Student: The target is a DUF306 domain-containing protein from Algibacter: MKILSTLLFAMLVITSCGNKPNAEKLSGEFHIISLDQNSELPKNLTITFDAETKKISGFSGCNNFFGSFTVTDGVLQFGQMGSTRKMCAGDANKIETEMLQMLSKVNTFSFENDTLNLKVDDAILLKAKK
The starting antibody Fv, with its heavy (HC) and light (LC) chains each numbered sequentially, is: VH: QVQLQESGPGLVAPSQSLSITCTVSGFSLTSYIVNWVRQPPGKGLEWLGMIDAYGITHYNSALKSRLSISKDNSKSQVFLKMNSLHTDDTARYYCAREDDSAMDYWGQGTTLTVSS VL: DIVLTQSPASLSASVGETVTITCRASGNIFNLVAWYQQKQGKSPQLLVYYADNLEDGVPSRFSGSGSGTQYSLKINSLQPEDFGSYYCQHAVTDPFTFGGGTKLEIK

Co-folded model of the target and the binder:
Amino acid sequence: MKILSTLLFAMLVITSCGNKPNAEKLSGEFHIISLDQNSELPKNLTITFDAETKKISGFSGCNNFFGSFTVTDGVLQFGQMGSTRKMCAGDANKIETEMLQMLSKVNTFSFENDTLNLKVDDAILLKAKK
Amino acid sequence: QVQLQESGPGLVAPSQSLSITCTVSGFSLTSYIVNWVRQPPGKGLEWLGMIDAYGITHYNSALKSRLSISKDNSKSQVFLKMNSLHTDDTARYYCAREDDSAMDYWGQGTTLTVSS
Amino acid sequence: DIVLTQSPASLSASVGETVTITCRASGNIFNLVAWYQQKQGKSPQLLVYYADNLEDGVPSRFSGSGSGTQYSLKINSLQPEDFGSYYCQHAVTDPFTFGGGTKLEIK
Repeated sequence: MKILSTLLFAMLVITSCGNKPNAEKLSGEFHIISLDQNSELPKNLTITFDAETKKISGFSGCNNFFGSFTVTDGVLQFGQMGSTRKMCAGDANKIETEMLQMLSKVNTFSFENDTLNLKVDDAILLKAKK
Repeated sequence: QVQLQESGPGLVAPSQSLSITCTVSGFSLTSYIVNWVRQPPGKGLEWLGMIDAYGITHYNSALKSRLSISKDNSKSQVFLKMNSLHTDDTARYYCAREDDSAMDYWGQGTTLTVSS
Repeated sequence: DIVLTQSPASLSASVGETVTITCRASGNIFNLVAWYQQKQGKSPQLLVYYADNLEDGVPSRFSGSGSGTQYSLKINSLQPEDFGSYYCQHAVTDPFTFGGGTKLEIK
């Protein structure tokens, strides 16, 4: 009986199963810490993932926004979004437009420790943390 | 005190154009969204469109080809224009201020009758 | 387009009764729902915004509730002045459609 061959097959199977981003961590409220390379942001920008319903919600600088997300084979996509329609002073509506535009481009994600990177291909569009 | 008041022609022939003016007071058109809503006799409310504080417009897709919304901030006036009128356009037409995704103040409305 | 279906279309009730009007959406509207009252021959008036926030000056016998695709307006201890039509409206994406309305009549 060649026990060594069985252990090698088991080890190869284990190592081939673990390369996809952990979609289970897309849950709860994240605070946006950068948009593209801009980290001078209002501190109350958020995105919240509801992993059970696949819904998102958050604050984009002036308004609250709402939508849905899908994760299939490591591909993350946000659906059509709705938002409240307050008119705010200063750059708040501009920041909101930028954040929502970047979310619309997202197609993947990664985690670095507790930092969520929302990405288009290899380019990080948004960083957020709990 | 926030007020909105619509004024329009009352009676118009089919195929003609409608122009209704909403005159507002007690708030600035540079700070609020204004919506247009109509109600045919004995029927429900139908959203027509809106103009935001920046002058950006959104329209009911079923009516978009016939509608135009504009404003003059210095005159505190919002304008609704509708082309190619049908008898089905007979309704009471309202303008309403929007705050936080809801229409908190409404005008009294003006009745349009489209009849030959 | 998101379609709002109100039920019932018509309702008869007596003063002092409690009534509930429902609004079902064809897609998630994320609590972006307003309720309006329209008395005979008058303009609509805002009652509730963001699903459950009562507009200033509206009596506390009115309340809104719901989430996702299903929302309700409840009127406790109905008063003579509450008769009229009620409309829900969503504010998610254009067209910002209304429900078909509910006519509330005195029994």

Tutor: Every structure and outcome here is a model's prediction, not a laboratory measurement.

Student: HC D100, in CDR-H3, rests against target K86. Is HC D100->G predicted to bind better, worse or the same?

Tutor: Worse, so the starting design remains the reference. The model cannot place this mutant reliably. Glycine may cost both the K86 contact and some loop rigidity.

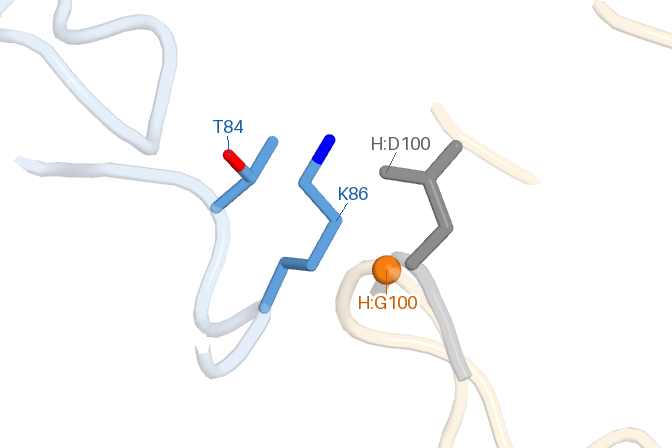
HC D100->G near target T84 and K86, with the old side chain gray, the new one orange and target residues blue. Each close-up shows one of several predicted models, with close polar atoms joined by dashes; the text follows the consensus of the predictions, so the two can differ.

Student: LC F30, in CDR-L1, lies against target F66 and G67. Would LC F30->S be a stronger or weaker candidate?

Tutor: Weaker, it seems, again with an uncertain binding position. Small, polar serine probably cannot cover that strand as an aromatic ring does.

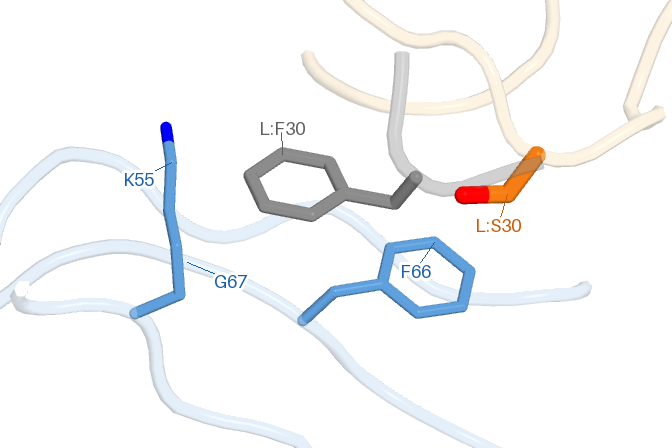
LC F30->S near target K55, F66 and G67.

Student: LC V92, in CDR-L3, only grazes target G82 and S83. Does LC V92->F improve or spoil predicted binding?

Tutor: It improves it greatly, and this mutant becomes the reference. The ring settles against target M81 and G82. Glycine leaves the backbone exposed, so a broad, flat side chain can plausibly cover a surface that valine hardly reaches.

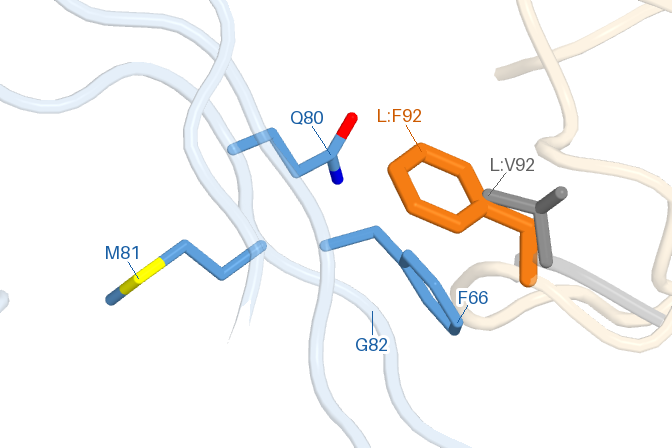
LC V92->F near target F66, Q80, M81 and G82.

Student: HC D99, in CDR-H3, has no lasting target contact. Is HC D99->P predicted to be worse than the reference?

Tutor: No, it is better, and we keep it. Proline only brushes target R85 and K86, but neighbouring HC D100 gains a hydrogen bond to the R85 backbone. Proline restricts backbone motion, so it may hold the loop in a useful shape.

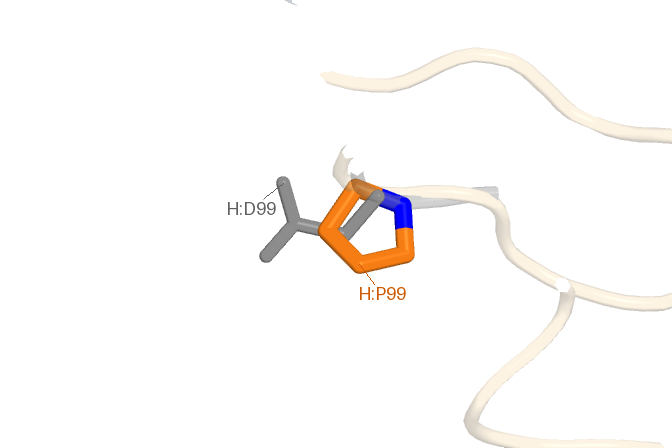
HC D99->P, with no target residue close enough to be drawn.

Student: HC H58, in CDR-H2, also lacks a steady contact. Should I worry that HC H58->S might wreck binding?

Tutor: No, it seems to leave predicted binding alone, so the reference stands. Serine does not engage the target either, which probably explains the tie.

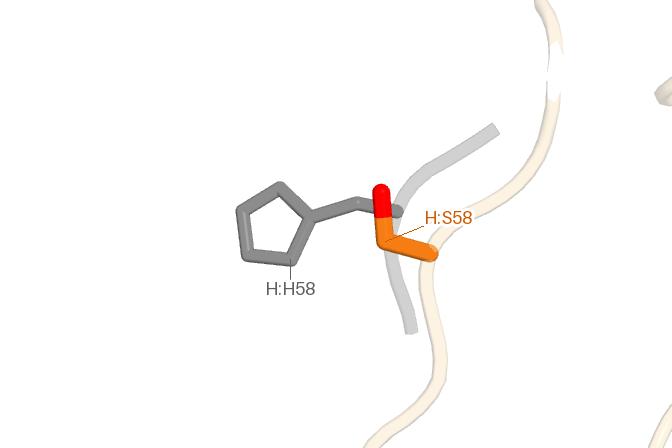
HC H58->S, with no target residue near enough to appear.

Student: HC S101, in CDR-H3, hydrogen-bonds to the backbone of target R85. Is HC S101->H better, worse or the same?

Tutor: Far worse in the prediction. Histidine only skims R85, and the backbone hydrogen bonds from both HC 101 and HC D100 disappear. The ring is probably too bulky to let the loop sit close.

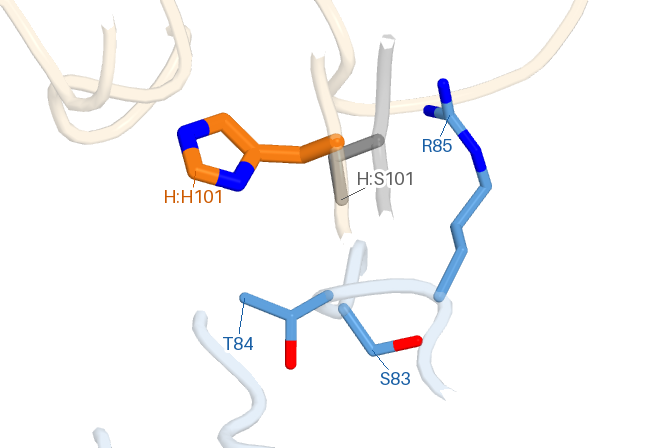
HC S101->H near target S83, T84 and R85.

Student: LC F96, in CDR-L3, leans on target R85. Would LC F96->Y be stronger or weaker?

Tutor: Neither; it is predicted to be equivalent, so we leave it out. Tyrosine keeps that contact. LC D94 gains a salt bridge to R85 and LC F92 a backbone hydrogen bond to target S83, while HC D100 loses its bond to R85. The changes may cancel.

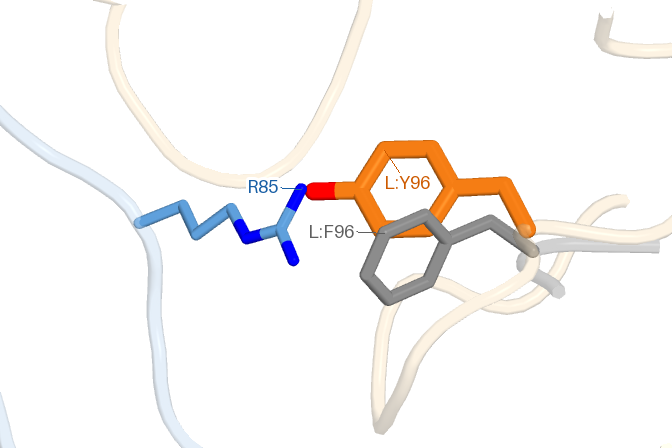
LC F96->Y beside target R85.

Student: Back to HC S101 and its bond to the target R85 backbone. Does HC S101->Q tend to improve or spoil binding?

Tutor: It is predicted to spoil it badly. Glutamine makes only glancing contact with R85, and LC Y50 loses touch with target T84. Like histidine, glutamine can form hydrogen bonds, so serine's small size probably matters as well as its polarity.

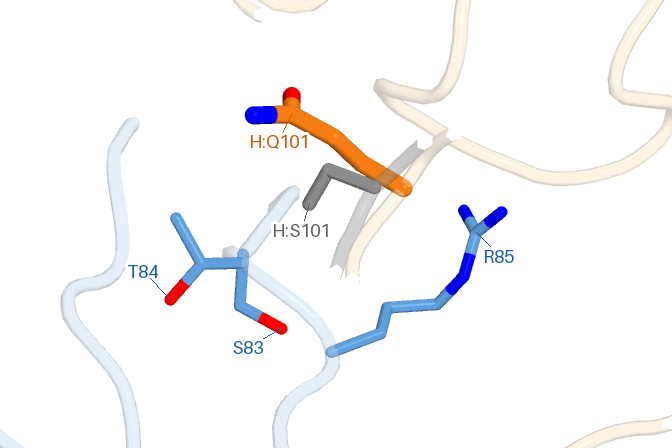
HC S101->Q near target S83, T84 and R85.

Student: HC Y54, in CDR-H2, contacts target M87 and N93, and hydrogen-bonds to N93 and the C88 backbone. Is HC Y54->N worse?

Tutor: No, it is modelled as equivalent, and the reference keeps tyrosine. Asparagine loses those hydrogen bonds and just brushes M87 and N93. The contacts do not explain why that costs so little.

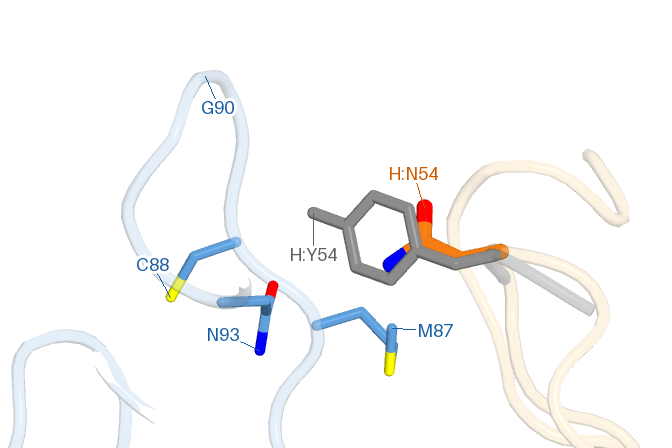
HC Y54->N near target M87, C88, G90 and N93.

Student: HC Y54 has those same contacts, and HC P99 lightly touches target R85 and K86. Should I worry about HC Y54->H + HC P99->L?

Tutor: Yes, binding is predicted to worsen. Histidine keeps the M87 contact and the N93 hydrogen bond, but not the bond to C88. Leucine makes no steady contact, and HC D100 loses its hold on R85 and K86. Since HC 54 tolerates asparagine, losing proline is the likelier cause, though this pair cannot establish that.

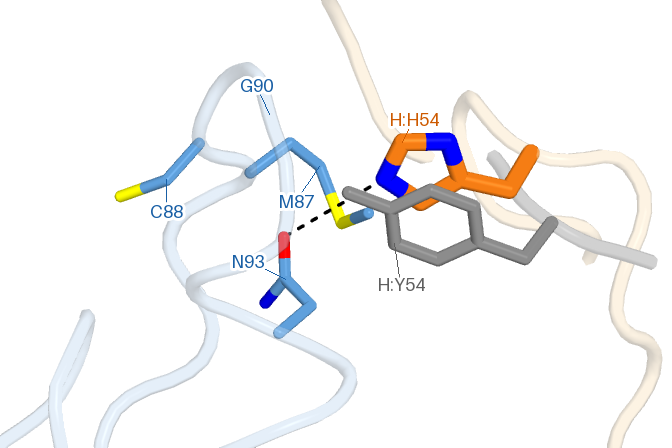
HC Y54->H near target M87, C88, G90 and N93.

Student: In the reference, HC D100 bonds to the target R85 backbone and touches K86. Is HC D100->P better, worse or the same?

Tutor: Far worse, by prediction. Both contacts vanish. Proline has no hydrogen-bonding side chain, and a second proline in a row may distort the loop.

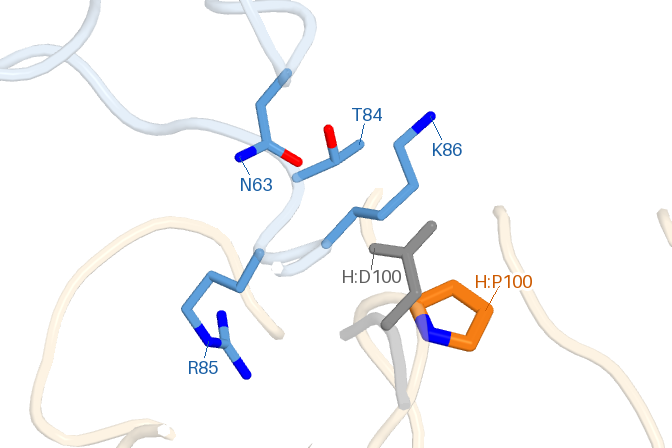
HC D100->P near target N63, T84, R85 and K86.

Student: Would HC D100->K, replacing the same aspartate beside target R85 and K86, be stronger or weaker?

Tutor: Much weaker, it seems. Lysine finds no stable contact, and LC F92 loses the contact it has with target F66 in the reference. Positive charge probably suits R85 and K86 poorly. Neutral glycine and proline also fare worse, suggesting that aspartate's own shape and charge are useful.

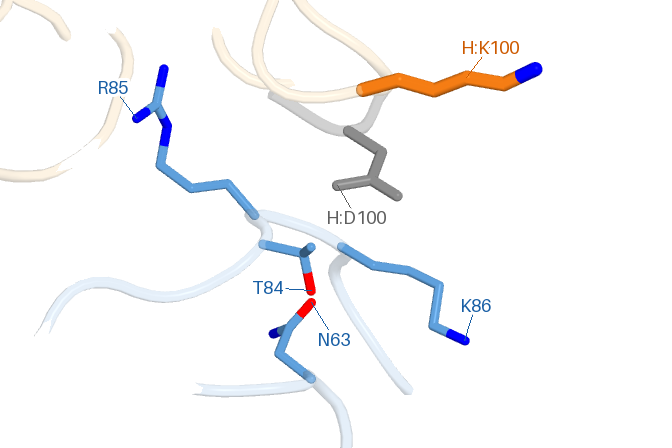
HC D100->K near target N63, T84, R85 and K86.

Student: LC F30 contacts target K55, F66 and G67, while LC F92 contacts target F66, M81 and G82. Does LC F30->L + LC F92->I improve or spoil binding?

Tutor: It spoils predicted binding severely, leaving no trustworthy placement of the antibody. Both replacements are hydrophobic, so this patch may need flat rings specifically. We cannot divide the blame between the mutations.

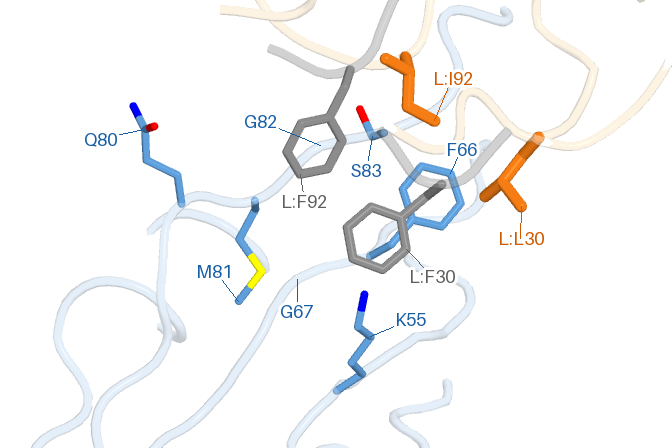
LC F30->L + LC F92->I near target K55, F66, G67 and Q80 to S83.

Student: LC N28, in CDR-L1, just reaches target K55. Is LC N28->F worse than the reference?

Tutor: No, it is predicted to be equivalent, and we do not adopt it. The ring rests against K55, and HC M50 gains contact with target R85. Covering a flexible lysine at the interface's edge may be worth little.

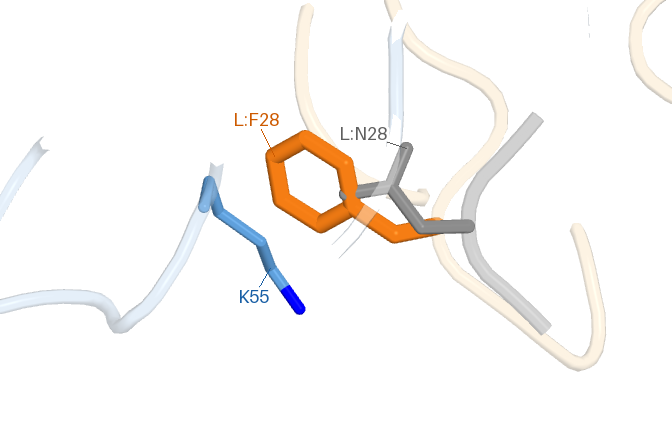
LC N28->F beside target K55.

Student: LC T93, in CDR-L3, sits against target Q80. Might LC T93->I wreck binding?

Tutor: No, predicted binding is about unchanged, so threonine stays. Isoleucine, also branched near the backbone, keeps the Q80 contact, suggesting that the hydroxyl is dispensable.

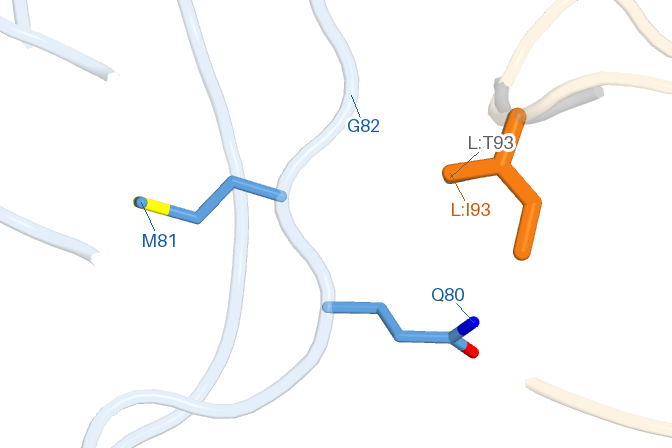
LC T93->I near target Q80, M81 and G82.

Student: LC D94, in CDR-L3, has no steady contact, and LC F96 lies against target R85. Is LC D94->N + LC F96->L better, worse or the same?

Tutor: Better in the prediction, and it becomes the reference. Asparagine hydrogen-bonds to R85, and leucine still presses against it. HC E98 adds close contact with R85, and the LC F92 backbone bonds to that of target S83. The pair may let the arginine seat more snugly, but neither mutation can be credited alone.

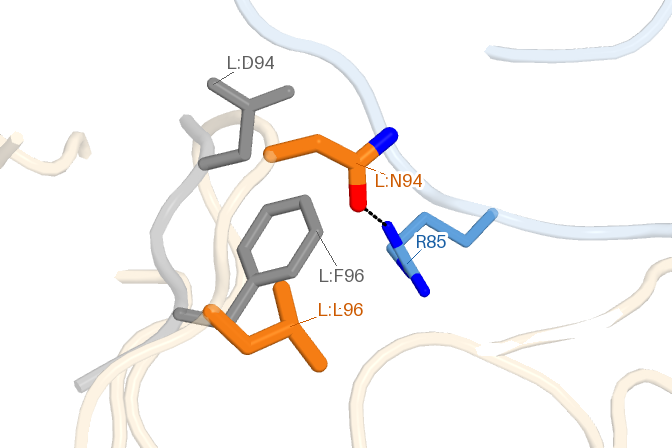
LC D94->N + LC F96->L beside target R85.

Student: LC Y50, in CDR-L2, touches target T84. Would LC Y50->F be stronger or weaker?

Tutor: Neither; it seems equivalent, and the reference stands. Phenylalanine keeps the T84 contact, and LC L32 now touches T84 too. The hydroxyl appears to add little.

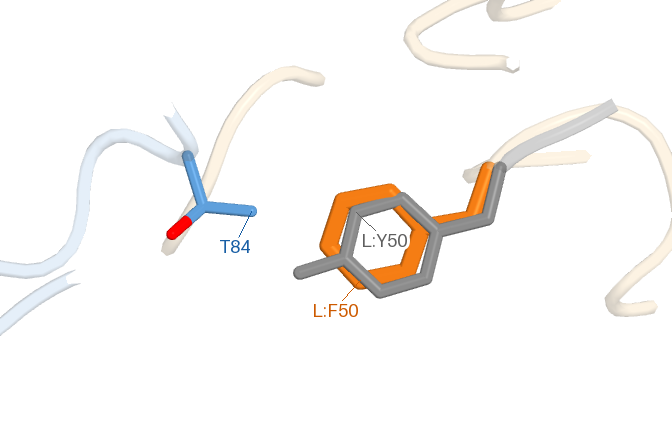
LC Y50->F beside target T84.

Student: Which design is best overall?

Tutor: The one carrying HC D99->P + LC V92->F + LC D94->N + LC F96->L. It is predicted to bind far better than the start, with a confidently modelled interface: VH: QVQLQESGPGLVAPSQSLSITCTVSGFSLTSYIVNWVRQPPGKGLEWLGMIDAYGITHYNSALKSRLSISKDNSKSQVFLKMNSLHTDDTARYYCAREPDSAMDYWGQGTTLTVSS VL: DIVLTQSPASLSASVGETVTITCRASGNIFNLVAWYQQKQGKSPQLLVYYADNLEDGVPSRFSGSGSGTQYSLKINSLQPEDFGSYYCQHAFTNPLTFGGGTKLEIK

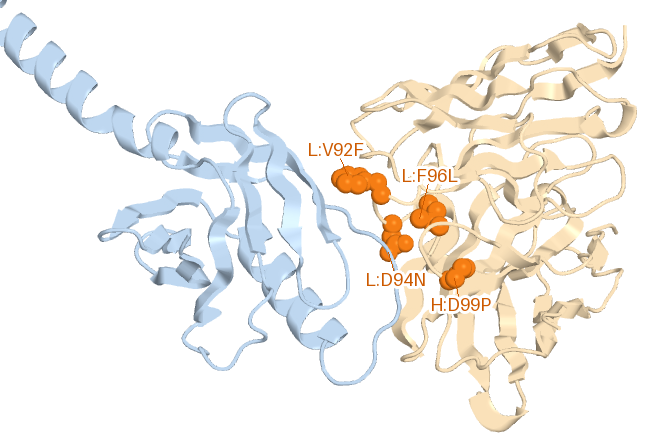
The final complex, with the target pale blue, the binder pale orange and side chains that differ from the start as orange spheres.

Student: What does this target want from a binder?

Tutor: The predictions favor a close fit around the target loop from Q80 to C88, centred on R85. HC E98 forms a salt bridge with that arginine, LC N94 hydrogen-bonds to it, and HC I33 and LC L96 flank it. Its backbone is best met by a short acidic residue at HC 100 and a small polar one at HC 101, probably positioned by proline at HC 99.

They also favor aromatic rings at LC 30 and LC 92, covering target F66, G67, M81 and G82. HC 54, HC 58, LC 28, LC 50 and LC 93 look more forgiving. Avoid bulk at HC 101, glycine, proline or positive charge at HC 100, and smaller, non-aromatic side chains at LC 30 and LC 92.